The target is a bacterial phosphoribosyl-AMP cyclohydrolase.

Target sequence: MKNTSALAETAALWAAVRFTADGLVPVIAQQHDSGEVLMMAWMNREALEETLVTGKACYWSRSRGRLWRKGESSGQTQKVLALRLDCDGDTILLLVDQTGVACHTGRRSCFFNEVGPTGEITVVSAPLVTPEALYGAEGHSHP

Starting binder sequence: GRELSDEERDRRVARFRAELRRQLDEAERSFRSERQREAVRELAELILGSDLEQMAADEEELARLEREMRAFARDELARIRAAQ

This is the structural model for those sequences.
Amino acid sequence: MKNTSALAETAALWAAVRFTADGLVPVIAQQHDSGEVLMMAWMNREALEETLVTGKACYWSRSRGRLWRKGESSGQTQKVLALRLDCDGDTILLLVDQTGVACHTGRRSCFFNEVGPTGEITVVSAPLVTPEALYGAEGHSHP
Amino acid sequence: GRELSDEERDRRVARFRAELRRQLDEAERSFRSERQREAVRELAELILGSDLEQMAADEEELARLEREMRAFARDELARIRAAQ
């Protein structure tokens, strides 16, 4: 019974999703509460299946040719709260609750380089450690 | 540039992480405030927990990412130090 129900739901997804010729689909990860776009990566079928089964984002690493279980070693995982297909089924949006950072450079989002009107590039990312963490909690926490 | 094997990439990233960890641990000891030292430990856990080795990286791309991560860590340390 459970297997039949899961198979039926999976069948609908596989009919709707459109992989590239290389068997990949682009995936955008968005923080569910802030709306911050965190990163873009790719899934093959196996990665998508693992994401659905575990509820944690699993991507396909094109450079390594294997599954990339985001944050597995560090605990900085992306818990999947919702998975959406775009209107053509050729792009996935993951609404996630991310622990920690998405970017290889250590920033919360990979989208920190902003291109200005004349082509100049500037960094637009929030500090990892907030002023409140450095100042306010000590004054309020100790009677 | 030159594409790295998985083994070469893992070894290089491990070496980079170890060096950056050492630098962050040294920086932590230079702060007087326990709150600041905790902030440096949190920074280190966050930055060093990135999935750096999963990059589609040739040597040049990985070197660039390493430089960017060092620069980011340096900037965050400066912010923590200024918050005395």

All structures and outcomes here come from computational prediction rather than measurement, and real binding may differ.

The A83S variant is predicted to bind as strongly as the baseline, meaning the best design so far, which here is the starting binder. A83, near the end of the binder's third helix, rests against the target's L134 and Y135, and serine does the same. This spot seems to tolerate a small polar side chain without rewarding it, so alanine stays.

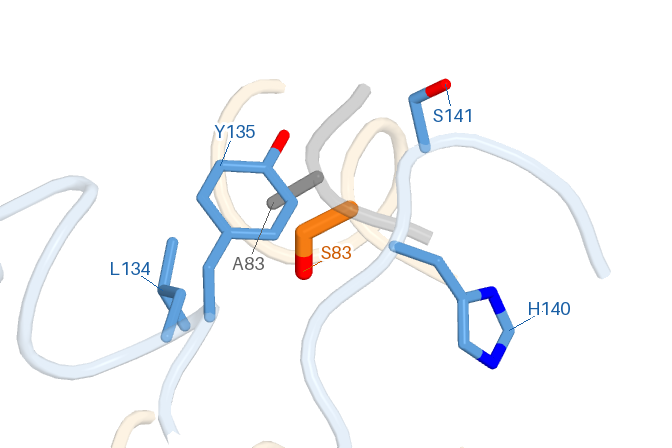
A83S beside the target's L134 and Y135, with the old side chain in gray, the new one in orange and target residues in blue. Only one of the repeated predictions is pictured each time, with dashes for its possible hydrogen bonds; the description keeps to bonds found in a majority of the models.

The R79K variant's predicted grip on the target is looser than before. R79, also in helix 3, lies against the target's P127 and hydrogen bonds to the backbone of V129. Lysine keeps the positive charge but makes no lasting contact, and the binder's L43 and I47 also lose touch with the target's L128. Charge alone is evidently not enough at this position, and the mutation is dropped.

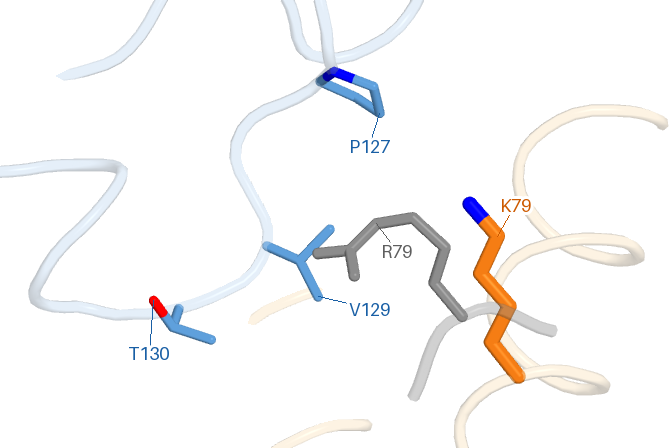
R79K with the target's P127, V129 and T130.

As a variant of the baseline, E68D is expected to be an equally effective binder. E68 in helix 3 only grazes the target's T105, whereas aspartate packs against it, hydrogen bonds to it and forms a salt bridge with R107. Elsewhere, the binder loses contacts with the target's V129, V101 and S61. The gains and losses may cancel, and the baseline is unchanged.

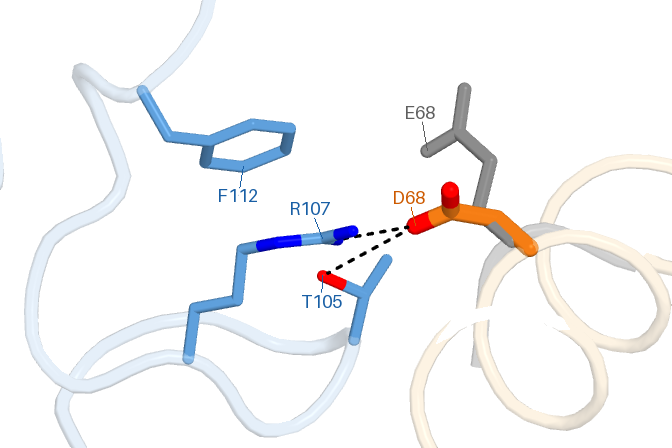
E68D with the target's T105, R107 and F112.

With L65M, the binder is modelled to bind more strongly than the baseline. L65 in helix 3 has no stable contact with the target, but methionine reaches the target's H104, and the binder's F72 picks up a contact with T105. A long, flexible, unbranched side chain probably settles against the histidine ring more easily than leucine can. L65M is carried into the baseline.

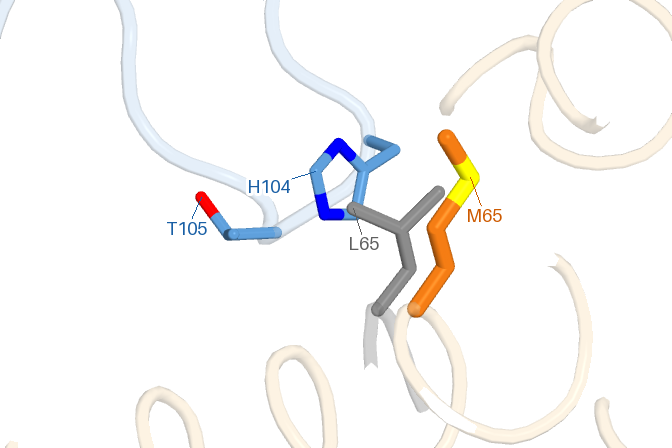
L65M with the target's H104 and T105.

The predicted effect of M69Q on binding is positive. M69, one helical turn beyond M65, packs against the target's T105. Glutamine preserves that packing and adds a hydrogen bond to the backbone of H104, while the binder's D51 gains a salt bridge with the target's K70. Glutamine is close to methionine in length, so it plausibly fills the same space while giving a polar backbone group a partner. The baseline now carries both L65M and M69Q.

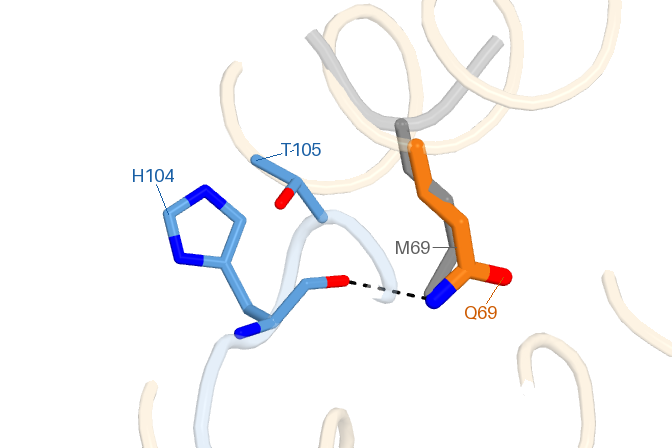
M69Q with the target's H104 and T105.

In the predictions, L43F appears to compromise binding. L43 in helix 2 sits against the target's L128, as does the phenylalanine that replaces it, and no other contact changes. The contacts therefore do not explain the decline, although a rigid ring may fit this spot less comfortably than leucine. L43 is retained.

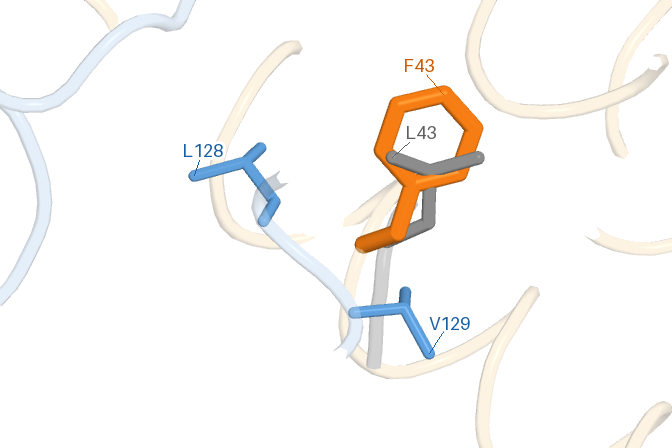
L43F with the target's L128 and V129.

The Q69F variant is computed to bind less strongly than the baseline. Phenylalanine spreads across the target's H104, T105 and G106, but it cannot make glutamine's hydrogen bond to the H104 backbone. The binder's I47 also shifts from the target's L128 to G106, and its M55 leaves the target's W68. Of methionine, glutamine and phenylalanine, the one that can make this hydrogen bond fares best, suggesting that polar pairing matters more here than covering extra surface. Q69 stays.

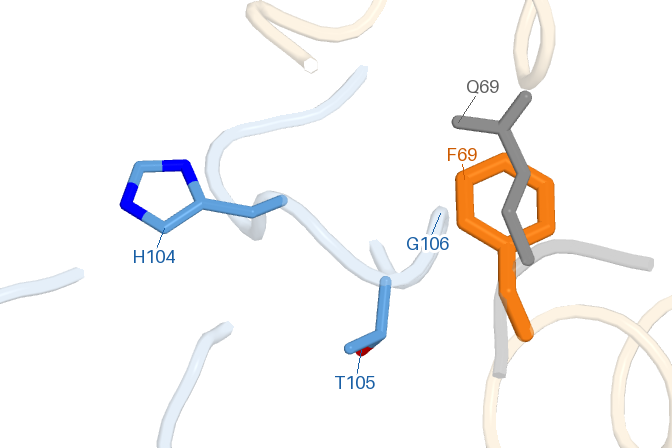
Q69F with the target's H104, T105 and G106.

The Q54N variant's modelled grip is no tighter or looser than before. Q54 lies in the binder's loop between helices 2 and 3, where it leans on the target's W68 and, in the current baseline, hydrogen bonds to R64. The shorter asparagine keeps the W68 contact and trades the R64 bond for one from its own backbone to the target's S61. The salt bridge between the binder's D51 and the target's K70 also disappears. Neither amide seems to have an advantage, and the baseline stands.

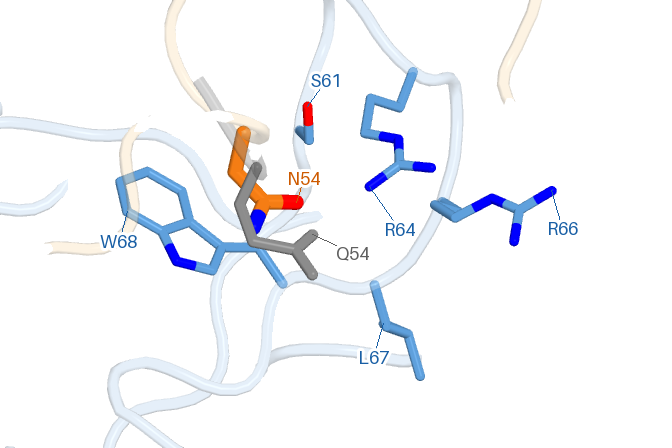
Q54N with the target's S61, R64 and W68.

S50L is predicted to be a much weaker binder than the baseline. S50, at the start of the same loop, only brushes the target's Q76, V101, C103 and H104. With leucine, the binder cannot be placed on the target with any confidence, so there are no new contacts to interpret. One possibility is that the loop passes too close to the target to accommodate a bulky side chain. Serine is kept.

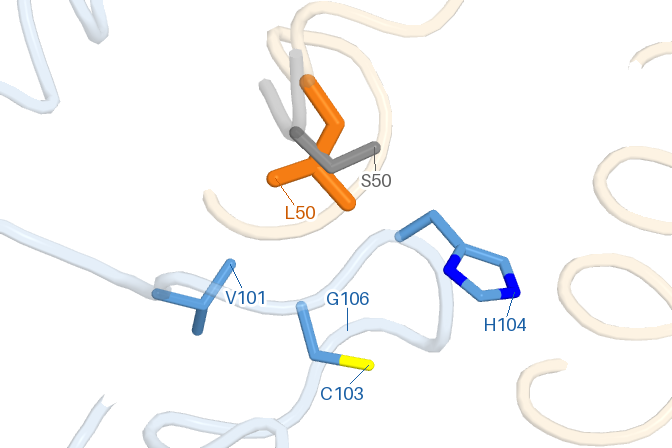
S50L with the target's V101, C103, H104 and G106.

With M65I, the binder is expected to bind far more weakly than the baseline. Isoleucine still touches the target's H104, as methionine does, and the only contact lost is between the binder's R35 and the target's A133. That hardly accounts for so large a drop. Isoleucine branches right next to the backbone, which may suit the helix or the approach to H104 poorly. Simply touching the histidine is not sufficient, and M65 remains.

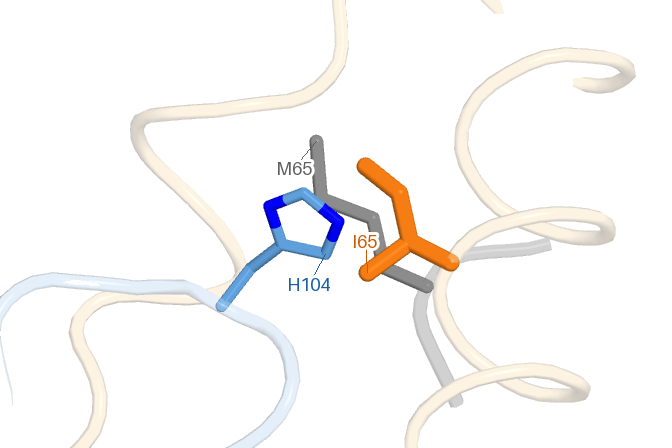
M65I with the target's H104.

The computed effect of R79L on binding is neutral. Leucine gives up arginine's charge and its hydrogen bond to the target's V129 backbone, but still packs against P127. Lysine, tried on an earlier baseline, keeps the charge, loses P127 and fares worse. Together, the two variants suggest that packing on the proline is the more important job of this position. With nothing gained, R79 stays.

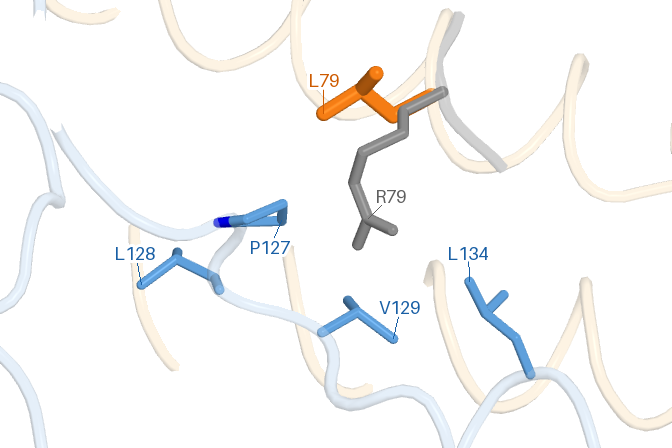
R79L with the target's P127, L128 and V129.

D51N appears to compromise predicted binding severely. D51 in the binder's loop hydrogen bonds to the target's W68 and to the backbone of G71, packs against W68 and K70, and forms a salt bridge with K70. Asparagine is almost the same shape, yet the variant has no reliable bound arrangement. It removes the negative charge and swaps a hydrogen bond acceptor for a donor, so the site probably depends on the carboxylate itself. The mutation is discarded.

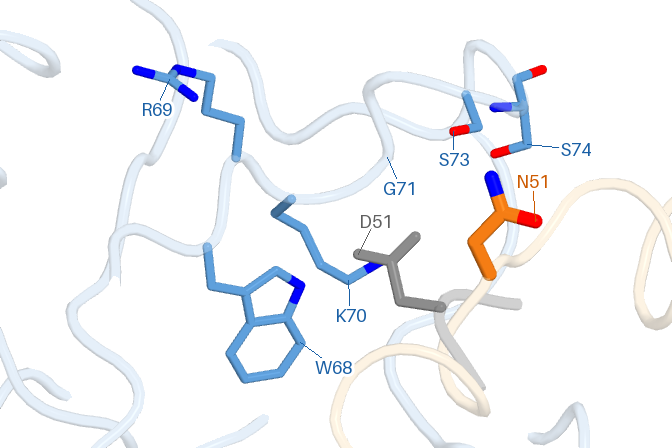
D51N, overlaid on the earlier design's pose, with the target's W68, K70 and G71.

The M55T variant is predicted to bind far less strongly than the baseline. M55, further along the loop, touches both W68 and H104 of the target, linking two segments that are distant in sequence. With threonine, no trustworthy placement of the binder emerges. A short, branched, polar side chain is presumably unable to span the two rings as methionine does. M55 is retained.

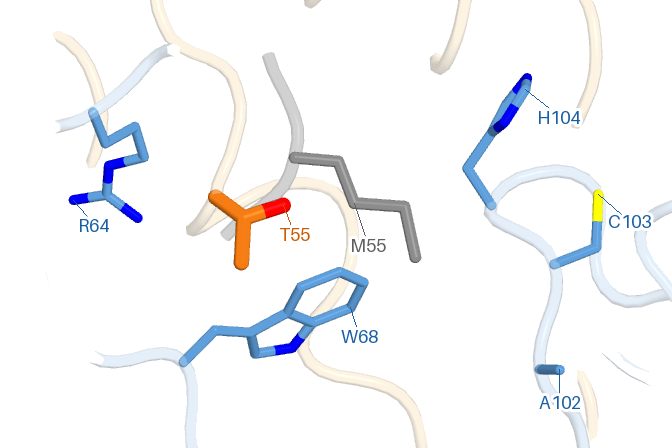
M55T, overlaid on the earlier design's pose, with the target's W68, C103 and H104.

The E53F variant's expected grip is much looser than before. E53 in the loop uses its backbone to hydrogen bond to the target's R64, whereas phenylalanine loses this bond and lies against H104. The binder's L52 moves onto the target's W68, C103 and H104, while its M55 leaves H104, D51 loses the K70 salt bridge and I47 leaves L128. The loop seems to have rearranged, with new hydrophobic contacts displacing better ones. The baseline keeps E53.

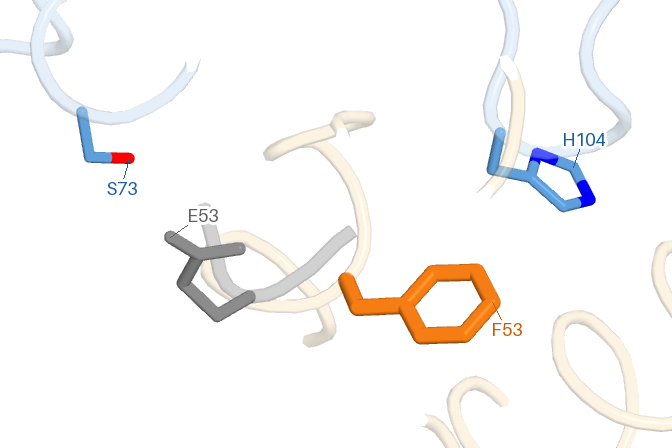
E53F with the target's S73 and H104.

As a variant of the baseline, Q54Y is predicted to be a stronger binder. Where glutamine touches the target's W68 and hydrogen bonds to R64, tyrosine packs against S61, R64 and W68, and its backbone hydrogen bonds to S61 and S63. A broad aromatic ring suits the flat faces of tryptophan and arginine, which may be why it improves on glutamine when asparagine does not. The gain comes despite losing the salt bridge from the binder's D51 to the target's K70, so that pairing seems dispensable. Q54Y joins L65M and M69Q in the baseline.

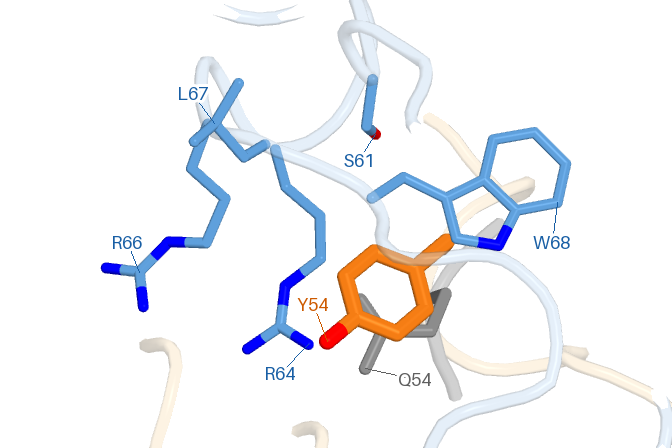
Q54Y with the target's S61, R64 and W68.

With E76L, the binder is computed to bind far more weakly than the baseline. E76 in helix 3 packs against the target's L128 and hydrogen bonds to its backbone. Leucine cannot make that bond and instead touches V129 and P131. The binder's L43 and I47 also lose L128, while its A39 and L46 find L134 and V129. Glutamate may hold this stretch of the target in position for the surrounding hydrophobic side chains. E76 stays.

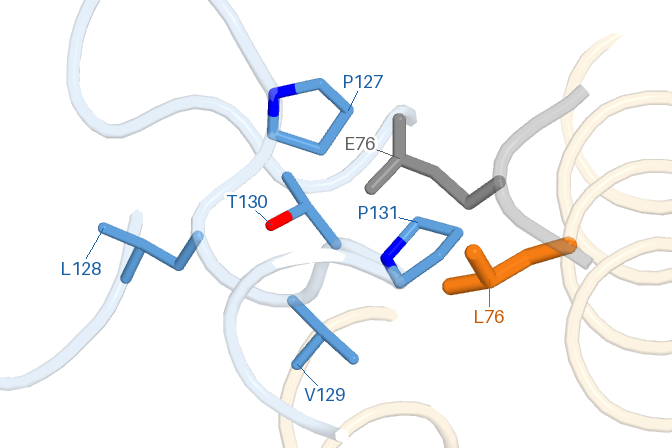
E76L with the target's L128, V129 and P131.

The predicted effect of E68D, now made on the updated baseline, is again neutral. Here E68 hydrogen bonds to the target's H104, and aspartate keeps that bond while adding some packing against the same residue. Either acid appears adequate, even though aspartate's partners differ between the two backgrounds. The mutation is not adopted.

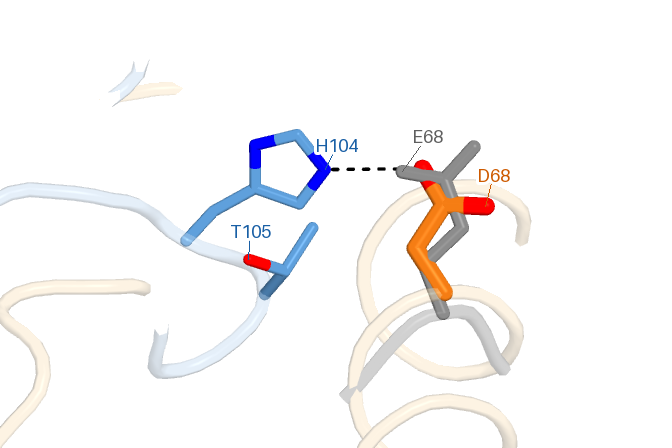
E68D with the target's H104 and T105.

E76K appears to compromise modelled binding greatly. Lysine reverses the charge and forms no persistent contact, losing both the packing and the backbone hydrogen bond at the target's L128. The binder's L43, I47 and F72 all lose L128 as well. Neither leucine nor lysine can accept a hydrogen bond through its side chain, and both disturb this cluster, which supports an anchoring role for glutamate. E76 is kept.

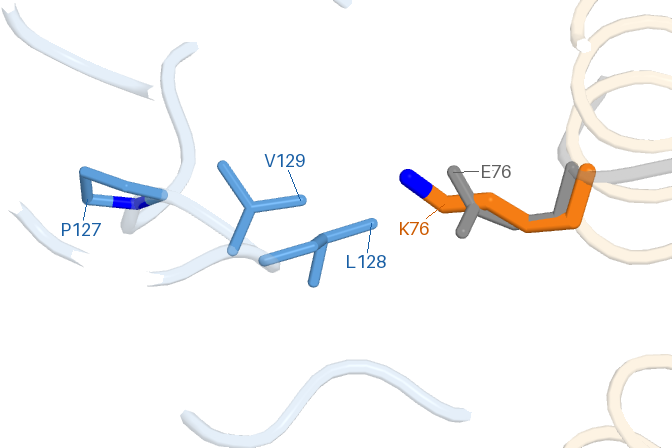
E76K with the target's P127, L128 and V129.

The D51V variant is predicted to bind far less strongly than the baseline. Valine loses all of aspartate's contacts with the target's W68, K70 and G71. The binder's E45 and G49 also lose their backbone hydrogen bonds to the target's Q76 and S74, and its L52 and E53 take up new contacts with S73 and G71, suggesting that the loop has slipped. As with asparagine, the likely cause is the missing carboxylate and its hydrogen bonds. D51 remains.

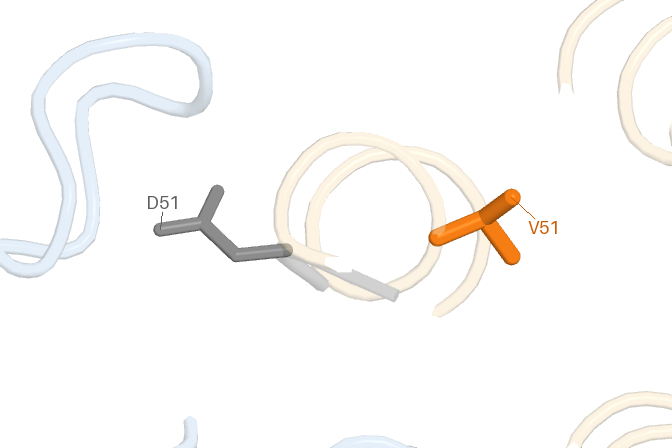
D51V, with the old binder overlaid on the new pose and no target residue near enough to be drawn.

The best design overall carries Q54Y, L65M and M69Q. It is predicted to bind far better than the starting binder, and its interface is modelled with confidence.

Final binder sequence: GRELSDEERDRRVARFRAELRRQLDEAERSFRSERQREAVRELAELILGSDLEYMAADEEELARMEREQRAFARDELARIRAAQ

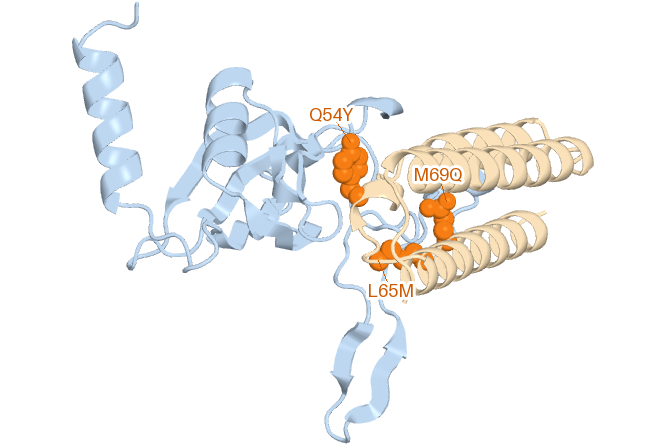
The final complex, with the target in pale blue, the binder in pale orange and the side chains that differ from the start as orange spheres.

The predictions favor a binder whose central loop fits closely around the target's W68. That calls for aspartate at binder position 51 to hydrogen bond to W68 and G71, tyrosine at 54 to cover S61, R64 and W68, methionine at 55 to span W68 and H104, a small serine at 50, and glutamate rather than phenylalanine at 53. Against the target's H104 and T105, they favor a flexible methionine at binder position 65 and a hydrogen-bonding glutamine at 69, with either acid at 68. Around the target's L128, they favor glutamate at binder position 76 as an anchor, supported by the hydrophobic L43, I47 and F72, and a side chain at 79 that packs on the target's P127, such as arginine or leucine. The binder's D6 and D10 also form salt bridges with the target's R64, though no variant tests their importance.

The predictions disfavor replacing the carboxylates at binder positions 51 and 76, putting leucine at 50, threonine at 55, isoleucine at 65 or lysine at 79, and introducing phenylalanine at 43, 53 or 69. Extra hydrophobic contact appears to help only where it fits without unseating the loop or the cluster around the target's L128.